Client: The target is an ester cyclase from Burkholderiales, possibly just one domain of it: MWHTFEQVLRPALSGLRVELHEQLCDGDKVTTRKTIHGVHTGTLAGIAATGRKVAIDAIDIVRVRDGRYVEHWGLNTLQATLAGLRT

The starting binder is a nanobody, numbered sequentially along its chain: QVQLQESGGGLVQAGGSLRLSCAASRSIDRFFMMNWYRQPPGMQRELVATILSLGTTKYADSVKGRFTISRDRARNTVYLQMNSLKPEDTGVYYCNAQSYDFLSGEADAYWGQGTQVTVSS

Predicted complex (target, then binder):
């Protein structure tokens, strides 16, 4: 599921875009706070299109060593968004 | 594919200045991070300066106050302005870019071929 985040969203959301809010750097780690925006125009995790705007918030921490991305950790509000669309 | 090409290296006297350029073959807006590294003679490559996609910059302690990383989005170019150069700054300077697809989590790294900087005493 985590590896297919784009595969789940891209067919279901039109106008898909990422808004970056802030980035923090400490040592070899970069933290990014972002929102993924779209309009629910296709089936999303079994939920038929609602035409509603969606906004999925995410925080990612990546580690970069010797010019390479070597680790990623993240949290997002996808599950809360899905719950909201069902109502 | 993204290509990075450094230029602006050369021989300069201690106390002098150089401006390095790193031209990207595609829009630099796609990189979450762009870096300058340097490799002094006989030593490991070390990070010199970083600029993040939102504009935050970071510098190695040895270059703080003397070096400035900046970018020109219209020209797809990242710069390193190097002032008050010291013989210890001698080395091959490499441009590095990190793309990170915030939707897929895919990450790619790109490196230039390097440009030589030689600071004479």

Where does it sit?

Consultant: It covers a face built mostly from strands, including target L20, Q23, V30 and V64, with a helix carrying E6 and a turn at D66 and G67. The structures, and every verdict on binding, are computed rather than measured. Each step is compared with the template, the best design so far.

Client: The first step is Q98I+A107G+A109S, in CDR3. Binder Q98 touches target V64 and hydrogen-bonds to the G67 backbone, A107 rests on Y69, and A109 grazes G67.

Consultant: Together they are expected to help, and become the template. I98 keeps V64 and G67 and adds R68, S109 bonds to the G67 backbone, and G107 largely releases Y69. Isoleucine plausibly suits nonpolar V64, but no single change can take the credit.

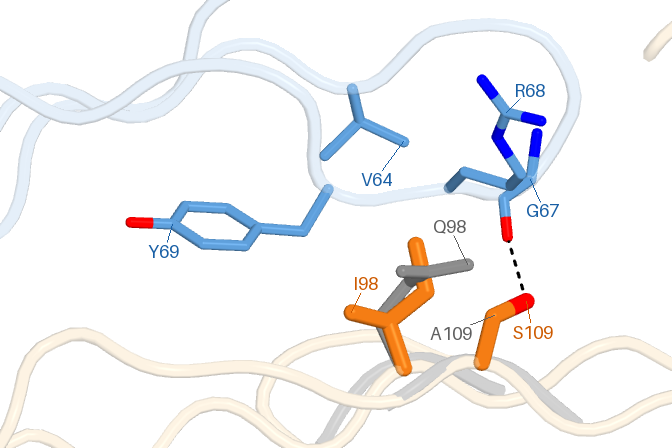
Q98I and A109S near target V64, G67 and R68, with old side chains gray, new ones orange and target residues blue. The close-ups each come from a single predicted structure, whose polar contacts are dashed; the description keeps to bonds found in a majority of the models.

Client: What about S104K? That CDR3 serine only brushes target E6.

Consultant: Predicted binding holds steady, so the template stays. Lysine forms a salt bridge with E6, while binder F102 loses target V18. The charge pair may merely repay the cost of shedding water.

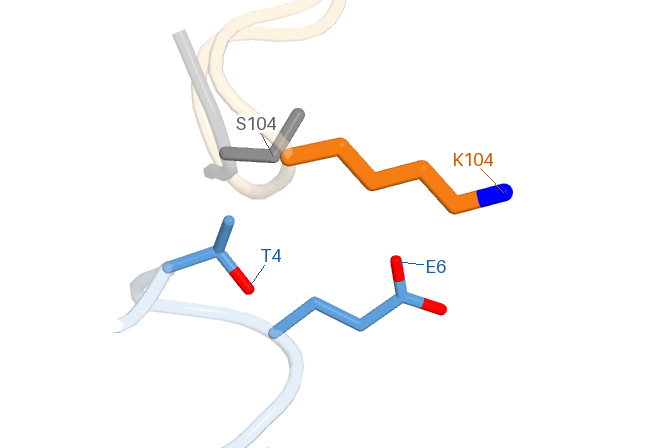
S104K beside target T4 and E6.

Client: And G105Y, in CDR3? The glycine's backbone bonds to target Y69.

Consultant: It is expected to help, and is carried forward. Tyrosine keeps that bond, packs against target F5 and H72, and hydrogen-bonds to K34. Its ring probably fills space that glycine leaves empty.

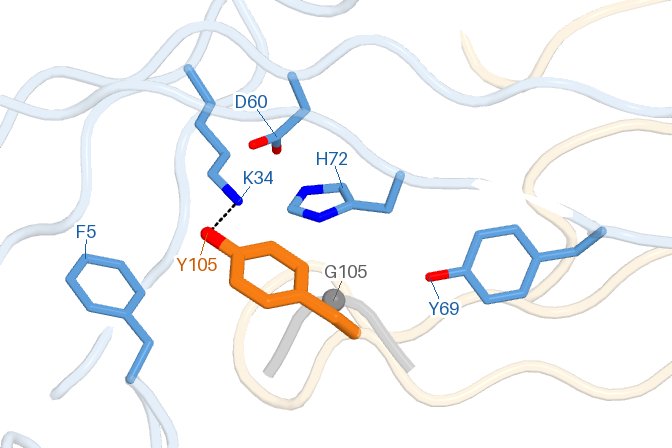
G105Y among target F5, K34, Y69 and H72.

Client: In CDR2, S53 hydrogen-bonds to target Q23 through both backbone and side chain. How does S53I fare?

Consultant: This change is expected to help, so it joins the template. Isoleucine trades those bonds for contact with target L20, and covering that greasy side chain is the likely benefit. Elsewhere, binder Y100 gains a bond to target D60, while Y105 and S109 lose theirs to K34 and G67.

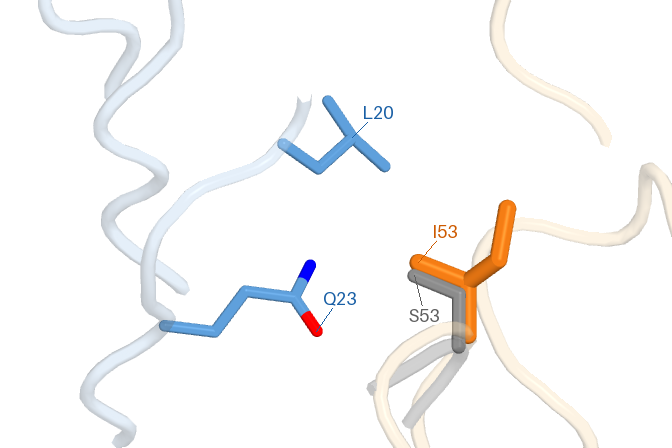
S53I next to target L20 and Q23.

Client: Next is L103F. This CDR3 leucine nestles among target E6, L16, V18 and I36.

Consultant: Phenylalanine is expected to hurt, and leucine stays. The ring keeps those neighbours and adds R17, but binder R45 loses its salt bridge to target D66. The extra bulk may shift the binder's seating.

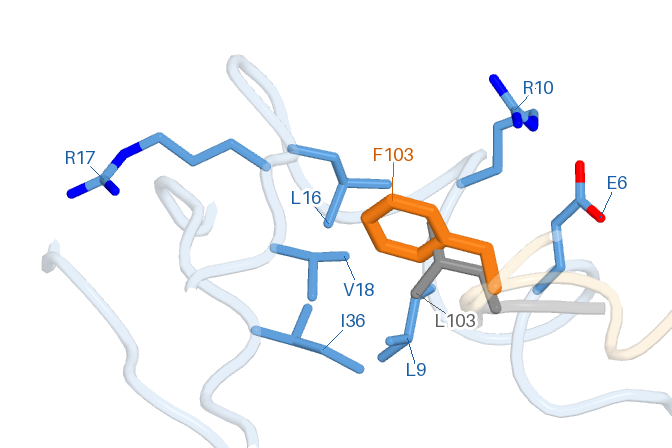
L103F among target E6, L16, R17, V18 and I36.

Client: What of D29S, in CDR1, where the aspartate has no lasting target contact?

Consultant: No real difference is predicted, and the template stands. Serine makes no steady contact either, so this charge seems unimportant.

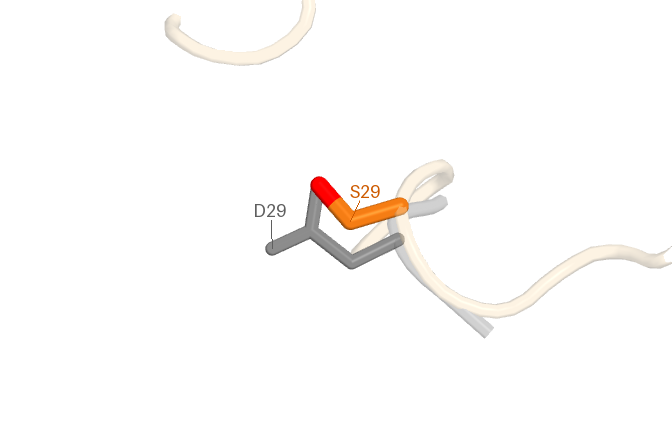
D29S, with no target residue near enough to draw.

Client: And D108E? That CDR3 aspartate also lacks a stable partner on the target.

Consultant: The expected effect is neutral, so D108 remains. Glutamate is longer but still finds nothing to hold.

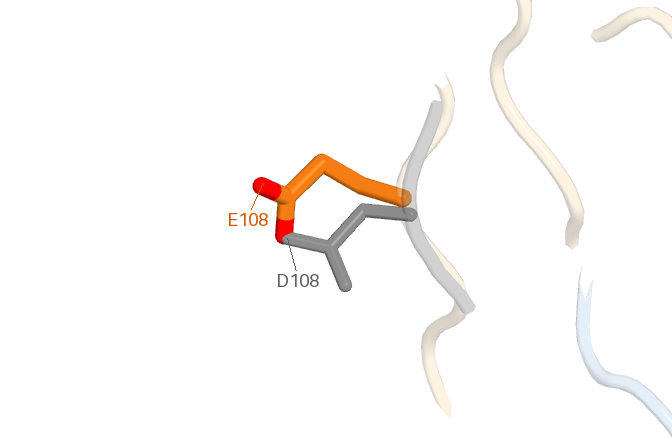
D108E, with no target residue close enough to show.

Client: Consider L54Y, in CDR2. The leucine lies against target L20, E22 and Q23, and its backbone bonds to Q23.

Consultant: That is expected to hurt badly, and is dropped. Tyrosine touches L20, H21 and E22 and bonds to the L20 backbone, but loses Q23 altogether. The ring probably cannot fit where leucine anchors the loop.

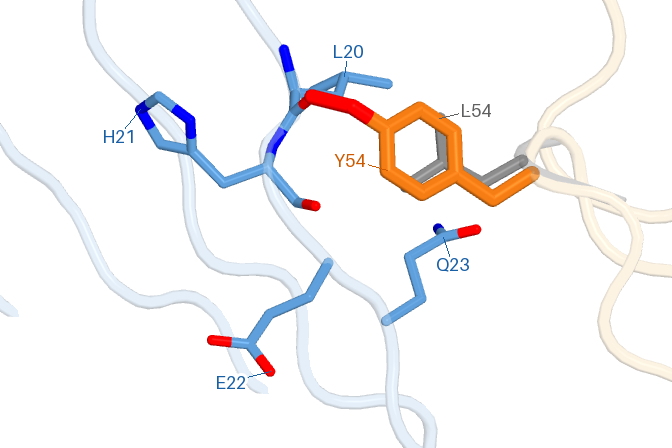
L54Y along target L20, H21, E22 and Q23.

Client: How about L52A+Y100F+Y105W? In CDR2, L52 touches target Q23 and V30. In CDR3, Y100 bonds to D60 and contacts V62, Y69 and H72, while Y105 meets F5 and H72.

Consultant: The trio is expected to hurt, leaving the template as it is. A52 loses V30, F100 loses D60 and H72, and W105 keeps tyrosine's contacts while adding D60. A gap over V30 could be responsible, though the changes are not separated here.

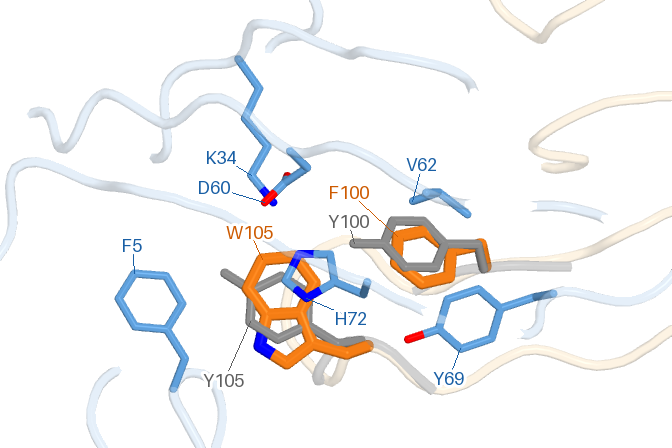
Y105W and Y100F near target F5, D60, V62, Y69 and H72.

Client: Suppose Y105G reverses the earlier change, at the ring lying on target F5 and H72.

Consultant: Going back is expected to hurt, so tyrosine stays. Glycine retains the backbone bond to Y69 but loses both ring contacts, supporting the idea that this space needs filling.

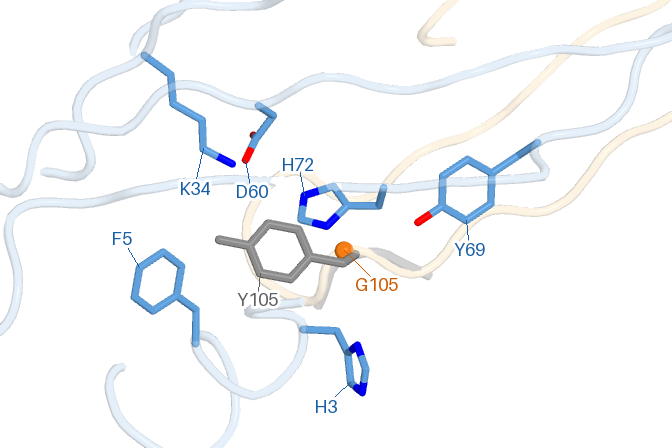
Y105G near target F5, Y69 and H72.

Client: What does L103N do, at the leucine touching target E6, L16, V18 and I36?

Consultant: It is expected to hurt severely, and is set aside. Asparagine leaves that patch and only skims target W2 and F5, while binder Y100 slips off V62 and Y69. A polar amide probably cannot hold the loop on this largely nonpolar spot.

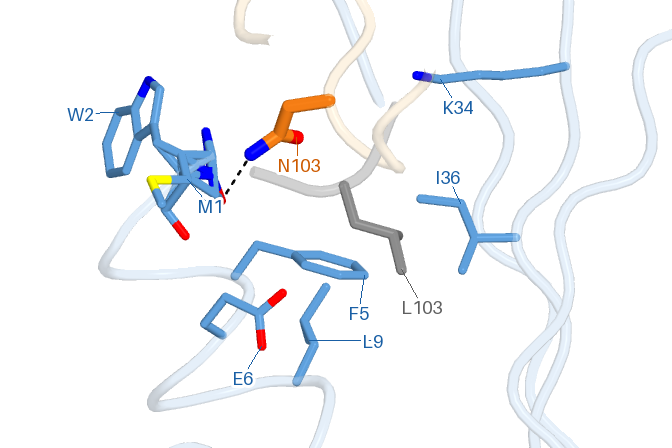
L103N with target W2, F5, E6 and I36.

Client: Now F102S+S104G+G107D, in CDR3. F102 covers target L20, T32 and K34, with a backbone bond to K34. S104 touches E6, and G107 scarcely reaches Y69.

Consultant: Collectively they are expected to hurt, and none is kept. S102 moves to target R10, L16 and V18, G104's backbone bonds to K34, and D107 has no steady partner. Binder I98 also loses V64 and R68. Removing the aromatic ring may unseat the loop, but any of the three could contribute.

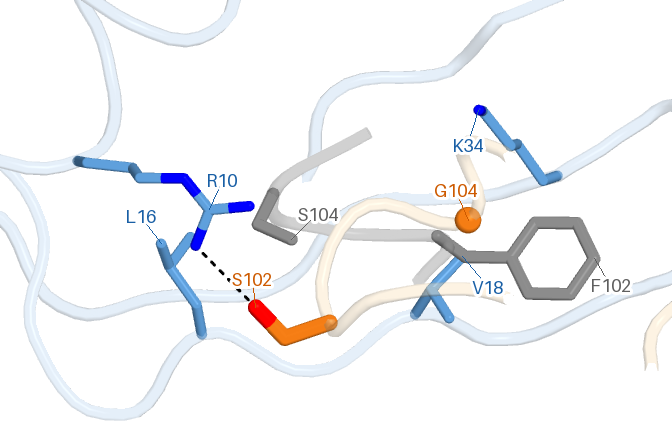
F102S and S104G near target R10, L16, V18 and K34, with the old binder laid onto the new pose.

Client: And I53R+L103I+Y105G? Binder I53 touches target L20, L103 sits among E6, L16, V18 and I36, and Y105 covers F5 and H72.

Consultant: This combination is expected to hurt too, so the template holds. R53 keeps L20 and makes a backbone bond to Q23, I103 loses I36, and G105 gives up F5 and H72. Since Y105G alone is unfavorable, the other two cannot be judged.

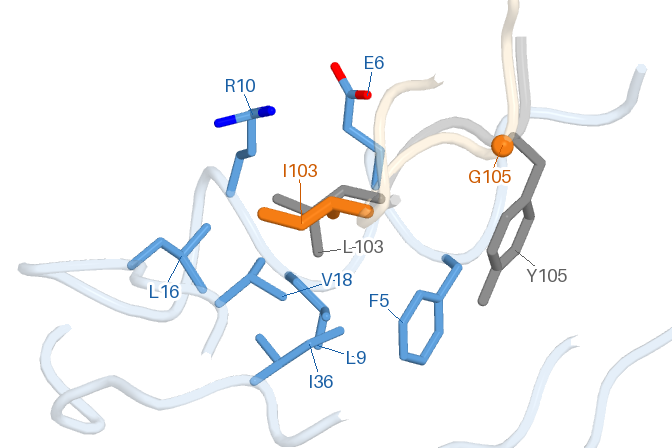
L103I and Y105G near target F5, E6, L16, V18 and I36.

Client: What about L52K, where the CDR2 leucine rests on target Q23 and V30?

Consultant: Expect it to hurt greatly, so L52 is retained. Lysine still touches V30 but loses Q23. It likely puts an uncompensated charge against a nonpolar surface.

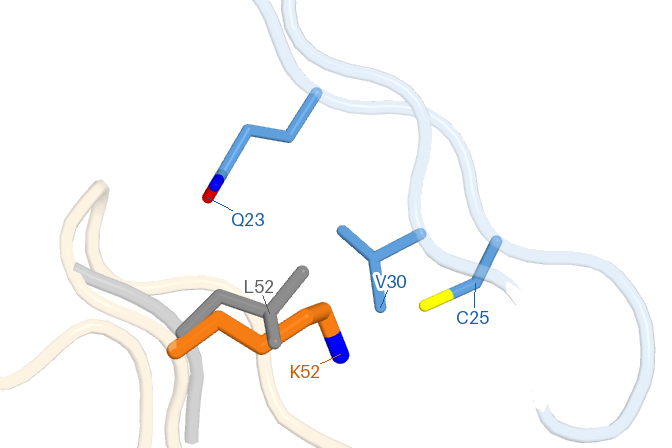
L52K beside target Q23, C25 and V30.

Client: And G107R? That CDR3 glycine hardly touches target Y69.

Consultant: Arginine is expected to hurt, and glycine stays. The new side chain packs against Y69, but binder Y105 loses its backbone bond to that same residue. Crowding may pull the loop out of position.

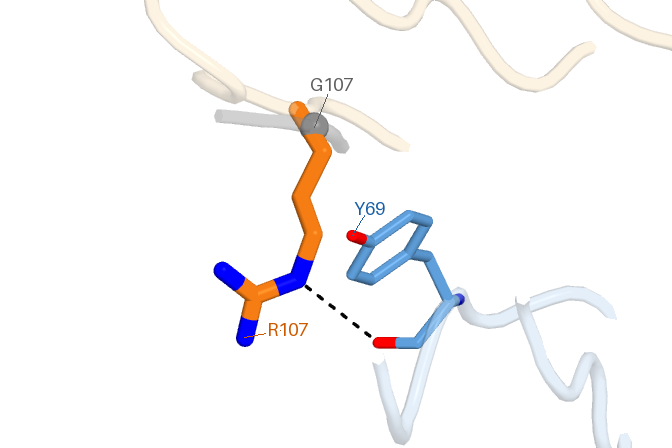
G107R beside target Y69.

Client: What happens with Y100F alone? The tyrosine bonds to target D60 and lies against V62, Y69 and H72.

Consultant: Predicted binding is essentially unchanged, and the template keeps tyrosine. Phenylalanine preserves the packing without the D60 bond, so the hydroxyl appears dispensable. Losing that bond therefore probably does not explain the earlier setbacks.

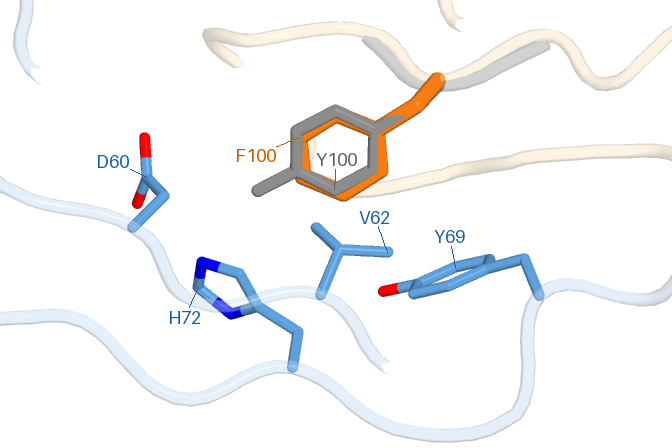
Y100F among target D60, V62, Y69 and H72.

Client: Which design comes out best?

Consultant: The one carrying S53I+Q98I+G105Y+A107G+A109S, which is predicted to bind far better than the start, with a confidently modelled interface: QVQLQESGGGLVQAGGSLRLSCAASRSIDRFFMMNWYRQPPGMQRELVATILILGTTKYADSVKGRFTISRDRARNTVYLQMNSLKPEDTGVYYCNAISYDFLSYEGDSYWGQGTQVTVSS

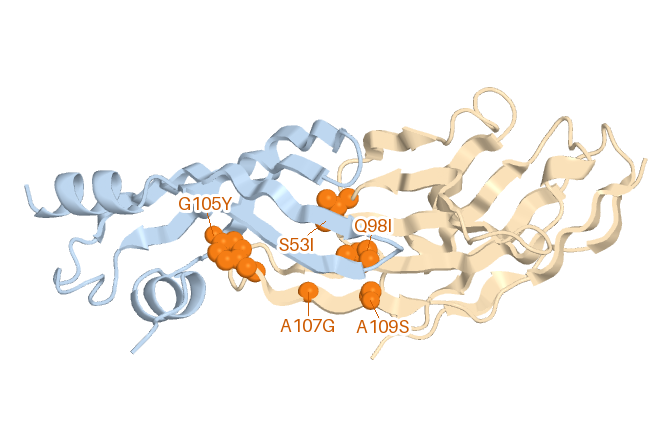
The final complex, with the target pale blue, the binder pale orange and side chains that differ from the start as orange spheres.

Client: So what does this target want from a binder?

Consultant: The predictions favor well-fitted hydrophobic side chains. In CDR2, that means leucine at 52 over target V30, isoleucine at 53 on L20, and leucine at 54 with its backbone bond to Q23. In CDR3, they favor leucine at 103 against L16, V18 and I36, tyrosine at 105 over F5 and H72, and either tyrosine or phenylalanine at 100. I98 and F102 look useful, though neither is changed alone. Binder Y37, R45, N96 and W111 hold the D66 and G67 turn in the model, but go untested.

The predictions argue against lysine at 52, tyrosine at 54, phenylalanine or asparagine at 103, glycine at 105 and arginine at 107. A salt bridge from 104 brings no expected gain, nor do the changes at 29 and 108, which lie away from the target. Filling nonpolar space without crowding it appears to matter more than adding polar contacts.